How does a small protein get a grip on a surface that mixes aromatic rings with charged side chains? Rings offer broad faces to lean against, while charges and backbone groups need polar partners to replace the water they lose. That is the problem posed here by an eCIS core domain-containing protein from Bacteroidota.

The target: MKVRIKENSLLAKIAARKMKADKVAIVFGNTIHLHQTTRTEFLDNKEWVCHELKHVEQYKRNGFVVFICKYLFDWLKNGYYNNKFEVEARRSELEIEKIKTTEFI

The starting binder, a nanobody: EVQLVESGGGLVQPGGSLRLSCAASGRTSSNYAMGWFRQAPGQEREFVALINTDGSFTDYSDSAKGRFTISRDNAKNTVYLQMNSLKPEDTGVYFCAALSLYPMTPDYWGQGTQVTVSS

Predicted complex (target, then binder):
């Protein structure tokens, strides 16, 4: 799987402001957008990487627009923490072997 | 490292109210989103409520919506859960957790406080 990492992303900066977070990684399609963390720092945190890789897979499995719609609908239905896509991503955090089959571009 | 101590649990009749507190110490708790989780005997620990660092964002489980309110006082490094209209189904051990802001995964847990709702 090919995954792009974009440092100093405006998208991630906006997300960080909304969540009142210092460091953010947010997935949009096949791209992990970073704010206040570098590519190297992010990739060293294996559980965080695995979490975001699951979101990339969710985009790929559902399609870009469809995933966003399903994510927002599920968020309205089940809330943020119990959003099924977030539950799936948190359960994937220990699947560290998936990093080895991922090409980061 | 963050250390968390819950208090305020007890025995209450159905329809009653309790206020749980979670005192944080160690590293500044204001850098974490905070959450409440509960566990009934023989069940997995389930999400109840969360609050971000400054209180501007909250999220509730379906069972908590409309009855429970999470809040925080960062000057006191304390998080609260106001529980109203309690039901027997709310019985369990309530845990405070410090959550990473992204991906909002529980990193630290308290020891828990027992809440029992019974006639």
């Amino acid at each position: 799987m090919k995954v792009r990492i974009k440092e100093n992303s405006l998208l991630a900066k906006i997300a960080a402001r909304k969540m009142k977070a210092d460091k953010v990684a947010i997935v949009f399609g096949n791209t992990i957008h970073l704010h206040q963390t570098t590519r190297t720092e992010f990739l060293d945190n294996k559980e965080w990487v695995c979490h975001e890789l699951k979101h990339v897979e969710q985009y790929k499995r559902n399609g870009f627009v469809v995933f966003i719609c399903k994510y927002l609908f599920d968020w309205l239905k089940n809330g943020y923490y119990n959003n099924k896509f977030e539950v799936e991503a948190r359960r994937s955090e220990l699947e560290i072997e998936k990093i080895k089959t991922t090409e980061f571009i | 490292e963050v250390q968390l101590v819950e208090s305020g649990g007890g025995l209450v009749q159905p329809g009653g109210s309790l206020r749980l507190s979670c005192a944080a110490s160690g590293r500044t708790s204001s850098n974490y989103a905070m959450g409440w989780f509960r566990q009934a005997p023989g069940q997995e620990r389930e999400f109840v409520a969360l609050i971000n660092t400054d209180g501007s964002f909250t999220d509730y489980s379906d069972s908590a919506k409309g009855r429970f309110t999470i809040s925080r006082d960062n000057a006191k490094n304390t998080v609260y859960l106001q529980m109203n209209s309690l039901k027997p189904e709310d019985t369990g051990v309530y845990f405070c957790a410090a959550l990473s802001l992204y991906p909002m995964t529980p990193d630290y847990w308290g020891q828990g406080t027992q809440v029992t709702v019974s006639s």

Residues are numbered sequentially along each chain, not by an antibody scheme. All structures are computed, and each change's effect is inferred from the predicted interface rather than measured.

At the start, the binder's framework residues Phe37 and Phe47 join Leu50 of the CDR2 loop against target Tyr81, while CDR3 reaches target His51 and Glu93. Each trial is compared with the best design so far, the working design.

## Trial 1: Pro103

Binder Pro103, in CDR3, rests against target His51. What happens to binding if we change Pro103 to Ala?

Result: Predicted binding stays put. Alanine keeps the His51 contact, so the proline ring seems dispensable.

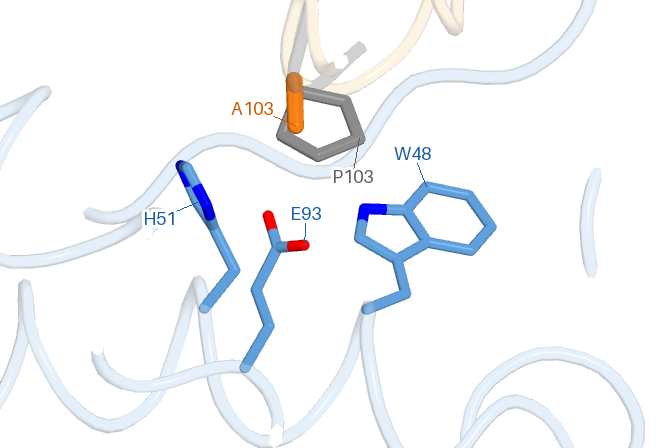
Pro103 to Ala near target Trp48, His51 and Glu93, with the old side chain gray, the new one orange and target residues blue. Each close-up shows one of several predicted models, with close polar atoms joined by dashes; the text goes by what most predictions agree on, which may be fewer bonds.

## Trial 2: Thr105

Binder Thr105, in CDR3, hydrogen bonds to target Glu93. Is Thr105 to Ser a good or bad idea?

Result: Neither; modelled binding holds steady. Serine makes the same bond, suggesting that the hydroxyl matters more than the methyl. Binder Met104 also gains contact with target Met19, to no clear benefit.

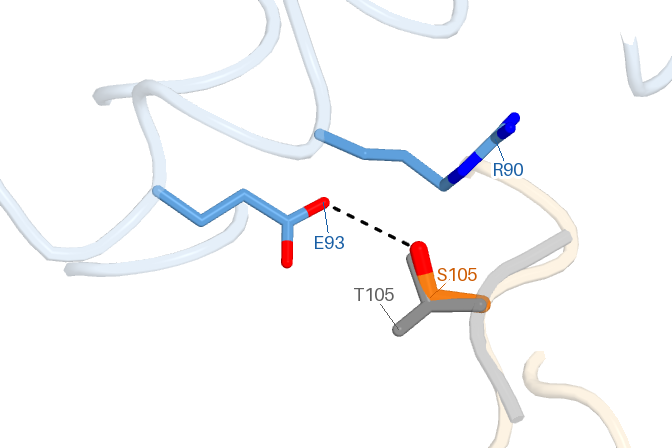
Thr105 to Ser near target Arg90 and Glu93.

## Trial 3: Thr53 and Ser56

Both of these CDR2 residues only graze target Lys20. Is binding preserved, improved or reduced by Thr53 to Asp with Ser56 to Gly?

Result: Improved, in the prediction, and both changes enter the working design. Neither new residue does more than graze Lys20, but binder Phe57 and Tyr102 now reach target Met19. The loop may settle differently, though this trial cannot divide the credit.

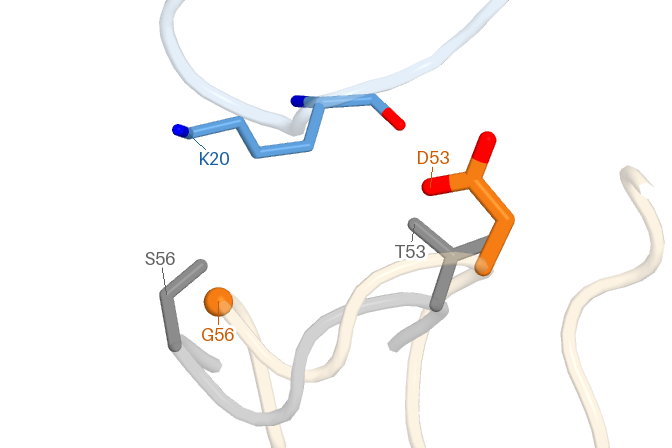
Thr53 to Asp and Ser56 to Gly near target Lys20.

## Trial 4: Leu101

Binder Leu101, in CDR3, leans on target Trp48. True or false: Leu101 to Ile would impair recognition?

Result: False; predicted recognition stays steady. Isoleucine also meets Trp48, which apparently accepts either hydrophobic shape.

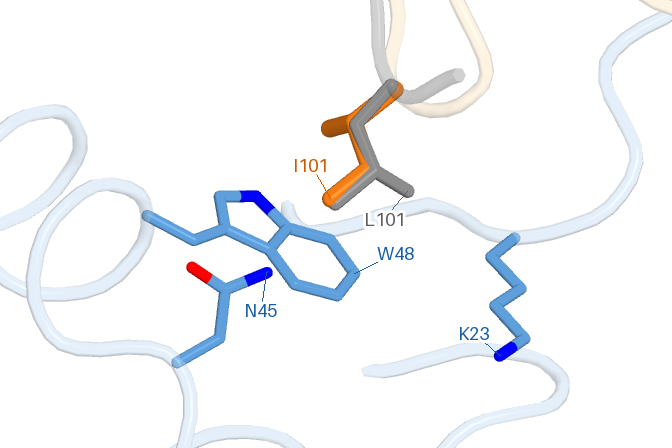
Leu101 to Ile near target Lys23, Asn45 and Trp48.

## Trial 5: Tyr102

Binder Tyr102, in CDR3, touches target Met19 and Tyr80 and hydrogen bonds to the Met19 backbone. Does Tyr102 to Ile bind more or less tightly?

Result: Less tightly, as modelled. Isoleucine meets target Met19, Ala21 and Val24, and its backbone bonds to Trp48, while binder Pro106 gains target Tyr81. These contacts apparently cannot replace the Met19 bond and Tyr80 contact.

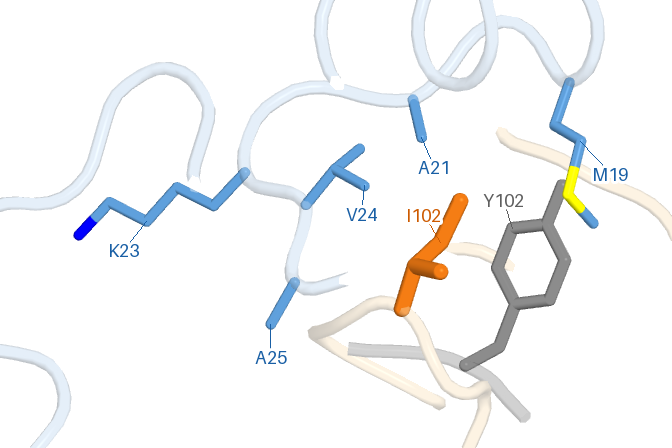
Tyr102 to Ile near target Met19, Ala21, Lys23, Val24 and Ala25, with the old binder laid onto the new pose.

## Trial 6: Phe57 and Met104

Binder Phe57, in CDR2, touches target Met19, Trp75 and Tyr80, while Met104, in CDR3, lies against target Glu47, Trp48, His51 and Glu93. What follows from Phe57 to Met with Met104 to Ser?

Result: Predicted binding decreases. Met57 keeps only Tyr80, and Ser104 merely brushes its neighbours. Both positions lose packing, so either could be responsible.

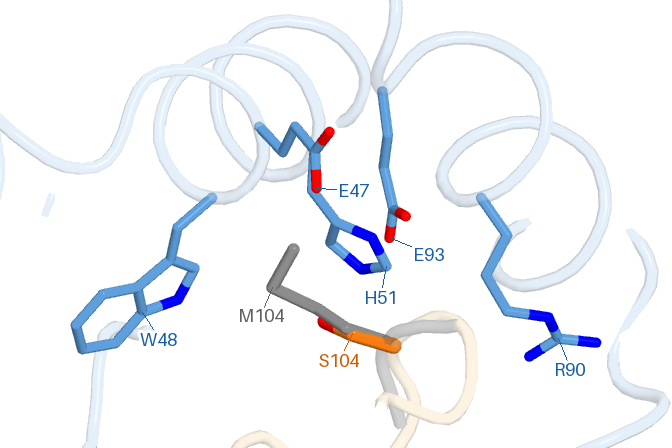
Met104 to Ser near target Glu47, Trp48, His51, Arg90 and Glu93.

## Trial 7: Asn52 and Phe57

Binder Asn52, in CDR2, hydrogen bonds to the backbone of target Met19, a residue Phe57 also touches. Is Asn52 to Asp with Phe57 to Met a good idea?

Result: A bad idea; predicted binding drops sharply, and the binder cannot be placed reliably. Losing both an amide hydrogen bond donor and an aromatic ring may undo CDR2's hold.

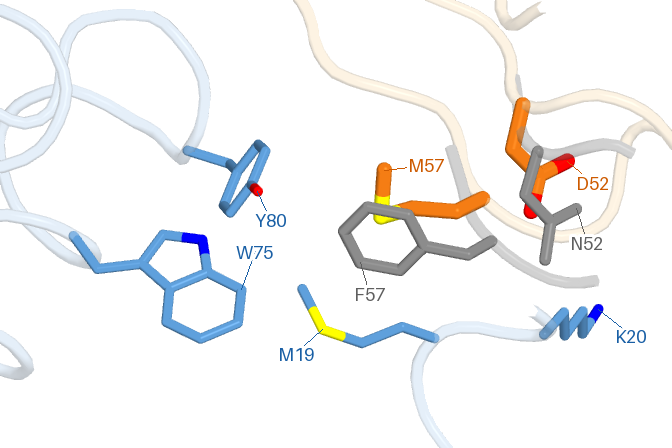
Phe57 to Met and Asn52 to Asp near target Met19, Lys20, Trp75 and Tyr80.

## Trial 8: Tyr102

Binder Tyr102 still spans target Met19 and Tyr80. Does Tyr102 to Ala preserve, improve or reduce binding?

Result: Computed binding is reduced. Alanine touches only target Trp48. Like isoleucine, it probably lacks the reach and hydroxyl that this arrangement uses.

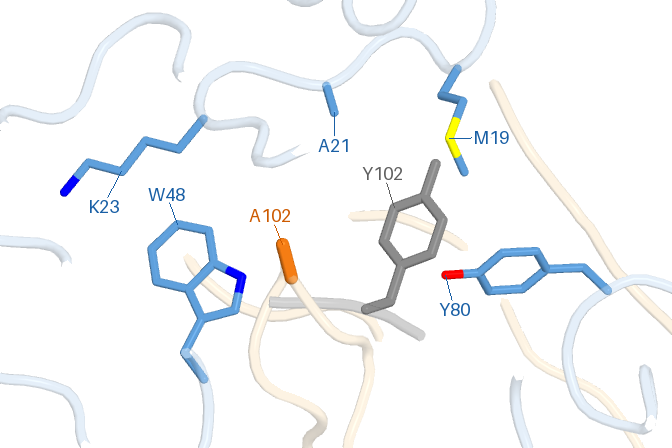
Tyr102 to Ala near target Met19, Ala21, Lys23, Trp48 and Tyr80.

## Trial 9: Asp59

Binder Asp59, in CDR2, sits against target Tyr80 and hydrogen bonds to the backbone of Tyr80 and Tyr81. True or false: Asp59 to Thr would impair recognition?

Result: True; predicted recognition is badly impaired, with no trustworthy placement. A carboxylate can accept bonds from neighbouring backbone NH groups, which one hydroxyl probably cannot match.

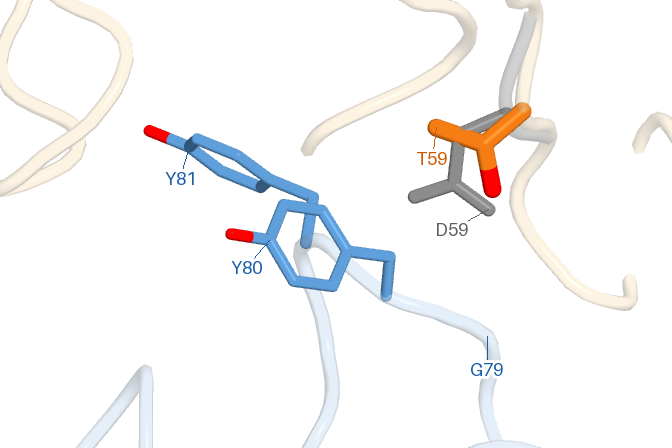
Asp59 to Thr near target Gly79, Tyr80 and Tyr81, with the variant laid onto the earlier design's pose.

## Trial 10: Asp59

With binder Asp59 still holding that target loop's backbone, does Asp59 to Tyr bind more or less tightly?

Result: Far less tightly, by prediction, and the binder's position is again uncertain. Small and large replacements both fail, which points to the lost carboxylate.

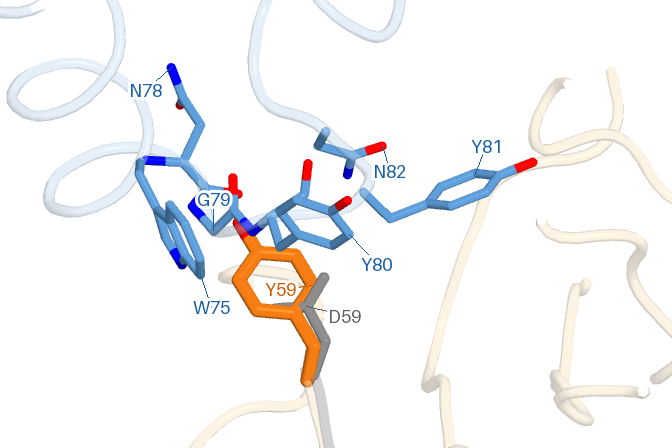
Asp59 to Tyr near target Trp75 and Asn78 through Asn82, with the variant laid onto the earlier design's pose.

## Trial 11: Gly56

Binder Gly56 only skims target Lys20. What happens if we change Gly56 to Ser, its starting identity?

Result: Predicted binding decreases. Serine skims Lys20 too, so contacts don't explain it. This isolates a benefit of glycine, perhaps its backbone freedom, while Asp53's contribution remains unknown.

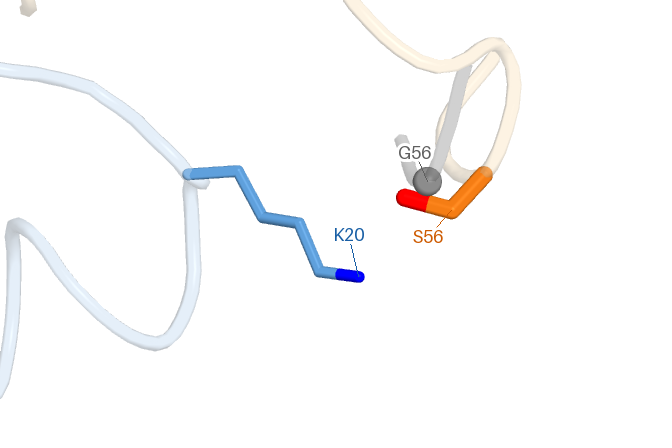
Gly56 to Ser near target Lys20.

## Trial 12: Pro103

In the working design, binder Pro103 now touches target Tyr80, Tyr81 and Glu86, and its backbone bonds to Arg90. Good idea or bad: Pro103 to Ser?

Result: Good; predicted affinity rises, and the change is kept. Serine rests on target His51 and hydrogen bonds to Glu93. Binder Tyr102 moves from target Met19 to Lys23 and Trp48, and binder Met104 gains target Tyr81. Alanine's neutral result suggests that the hydroxyl helps, although alanine was tried in an earlier design.

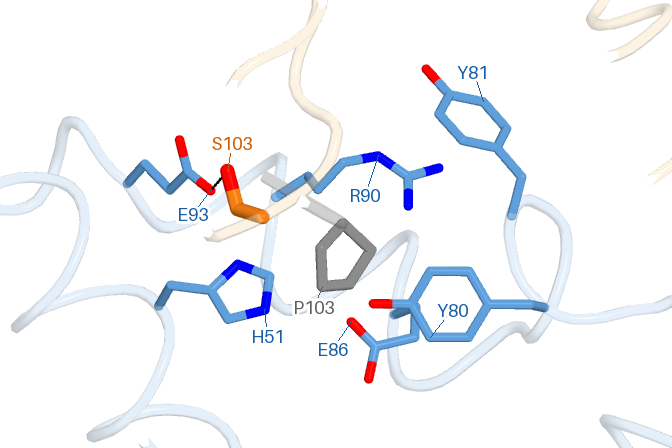
Pro103 to Ser near target His51, Tyr80, Tyr81, Glu86, Arg90 and Glu93.

## Trial 13: Asp107

Binder Asp107, in CDR3, makes no lasting target contact. Is binding preserved, improved or reduced by Asp107 to Leu?

Result: Modelled binding improves, and Leu107 joins the working design. It makes no lasting contact either, leaving the gain unexplained; loop shape or charge might be involved.

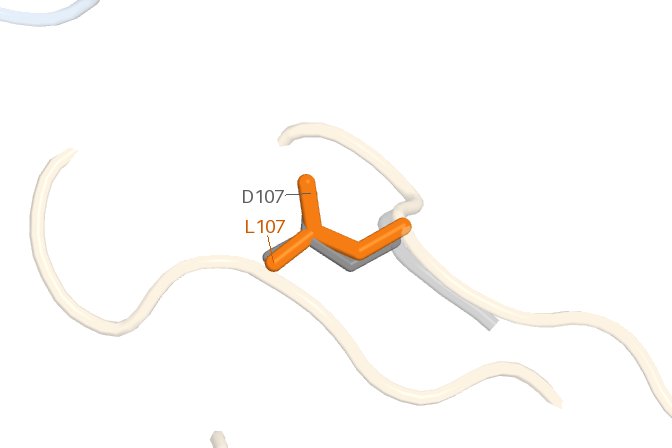
Asp107 to Leu, with no target residue close enough to draw.

## Trial 14: Tyr102

Binder Tyr102 now lies against target Lys23 and Trp48. True or false: Tyr102 to Val would impair recognition?

Result: False; predicted recognition holds steady, and tyrosine stays. Valine keeps only Trp48. With the Met19 bond already gone, a smaller hydrophobic side chain may suffice.

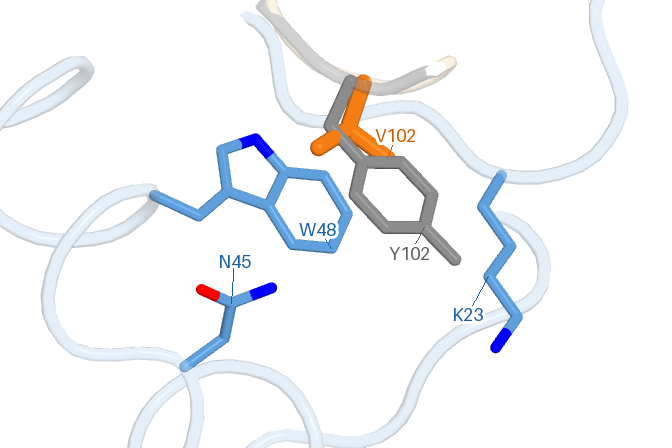
Tyr102 to Val near target Lys23, Asn45 and Trp48.

## Trial 15: Asn52 and Asp54

In CDR2, binder Asn52 now bonds to the backbone of target Lys20, which binder Asp54 grazes. Does Asn52 to Asp with Asp54 to Lys bind more or less tightly?

Result: Less tightly, as computed. Lys54 forms a salt bridge with target Asp22, but Asp52 loses the backbone bond. Binder Phe47 and Phe57 also release target Asn82 and Met19, respectively. The new charge pair apparently cannot cover these losses, though neither change is isolated.

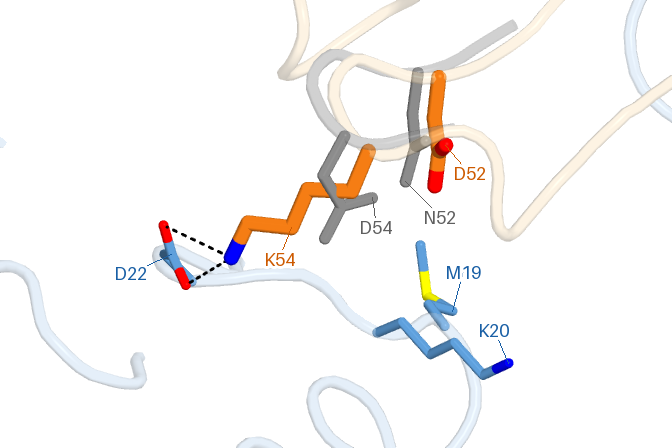
Asn52 to Asp and Asp54 to Lys near target Met19, Lys20 and Asp22.

## Trial 16: Gly56 and Tyr102

Binder Gly56 skims target Lys20, and binder Tyr102 touches target Lys23 and Trp48. What follows from Gly56 to Asn with Tyr102 to Ser?

Result: Predicted binding falls steeply. Asn56 presses against Lys20 and Ser102 keeps only Trp48, while the Phe47 contact with Asn82 and the Phe57 contact with Met19 vanish. Losing glycine hurt before, but a small polar residue at 102 may share the blame.

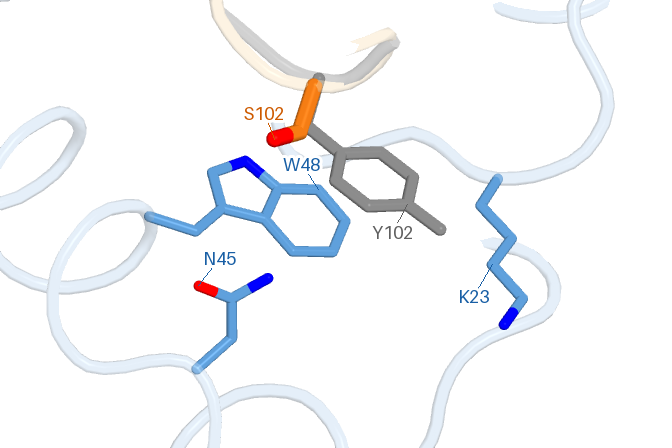
Tyr102 to Ser near target Lys23, Asn45 and Trp48.

## What this target wants

The best design carries Thr53 to Asp, Ser56 to Gly, Pro103 to Ser and Asp107 to Leu. It is predicted to bind far better than the start, with a confidently modelled interface.

Its sequence: EVQLVESGGGLVQPGGSLRLSCAASGRTSSNYAMGWFRQAPGQEREFVALINDDGGFTDYSDSAKGRFTISRDNAKNTVYLQMNSLKPEDTGVYFCAALSLYSMTPLYWGQGTQVTVSS

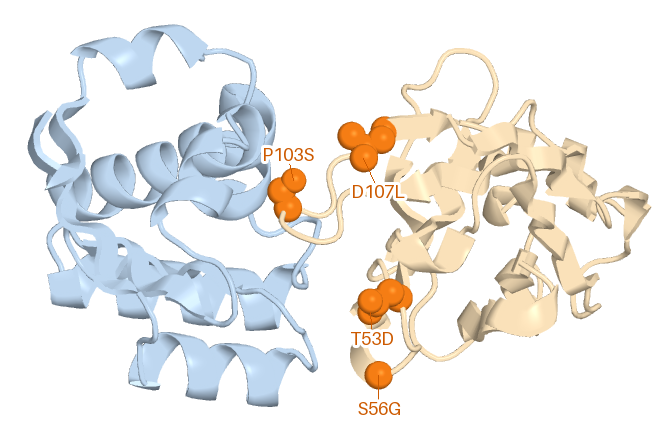
The final complex, with the target pale blue, the binder pale orange and side chains that differ from the start as orange spheres.

The predictions favor a firm hold on the target's Tyr80 and Tyr81 loop. Binder Asp59 bonds to its backbone, while hydrophobic Phe37, Phe47, Leu50 and Met104 surround Tyr81, though the first three were never varied. Aromatic Phe57 bridging target Met19, Trp75 and Tyr80, and the Asn52 amide at the Lys20 backbone, also look worth keeping, on evidence from paired changes only.

They also favor glycine at binder position 56, small hydroxyl side chains at 103 and 105 facing target Glu93, and leucine over aspartate at 107. Position 102 accepts tyrosine or valine against target Trp48 in the final arrangement, but smaller residues fared worse when tyrosine reached Met19. Above all, they argue against replacing Asp59, adding a side chain at 56, or trading established packing and backbone bonds for a new salt bridge.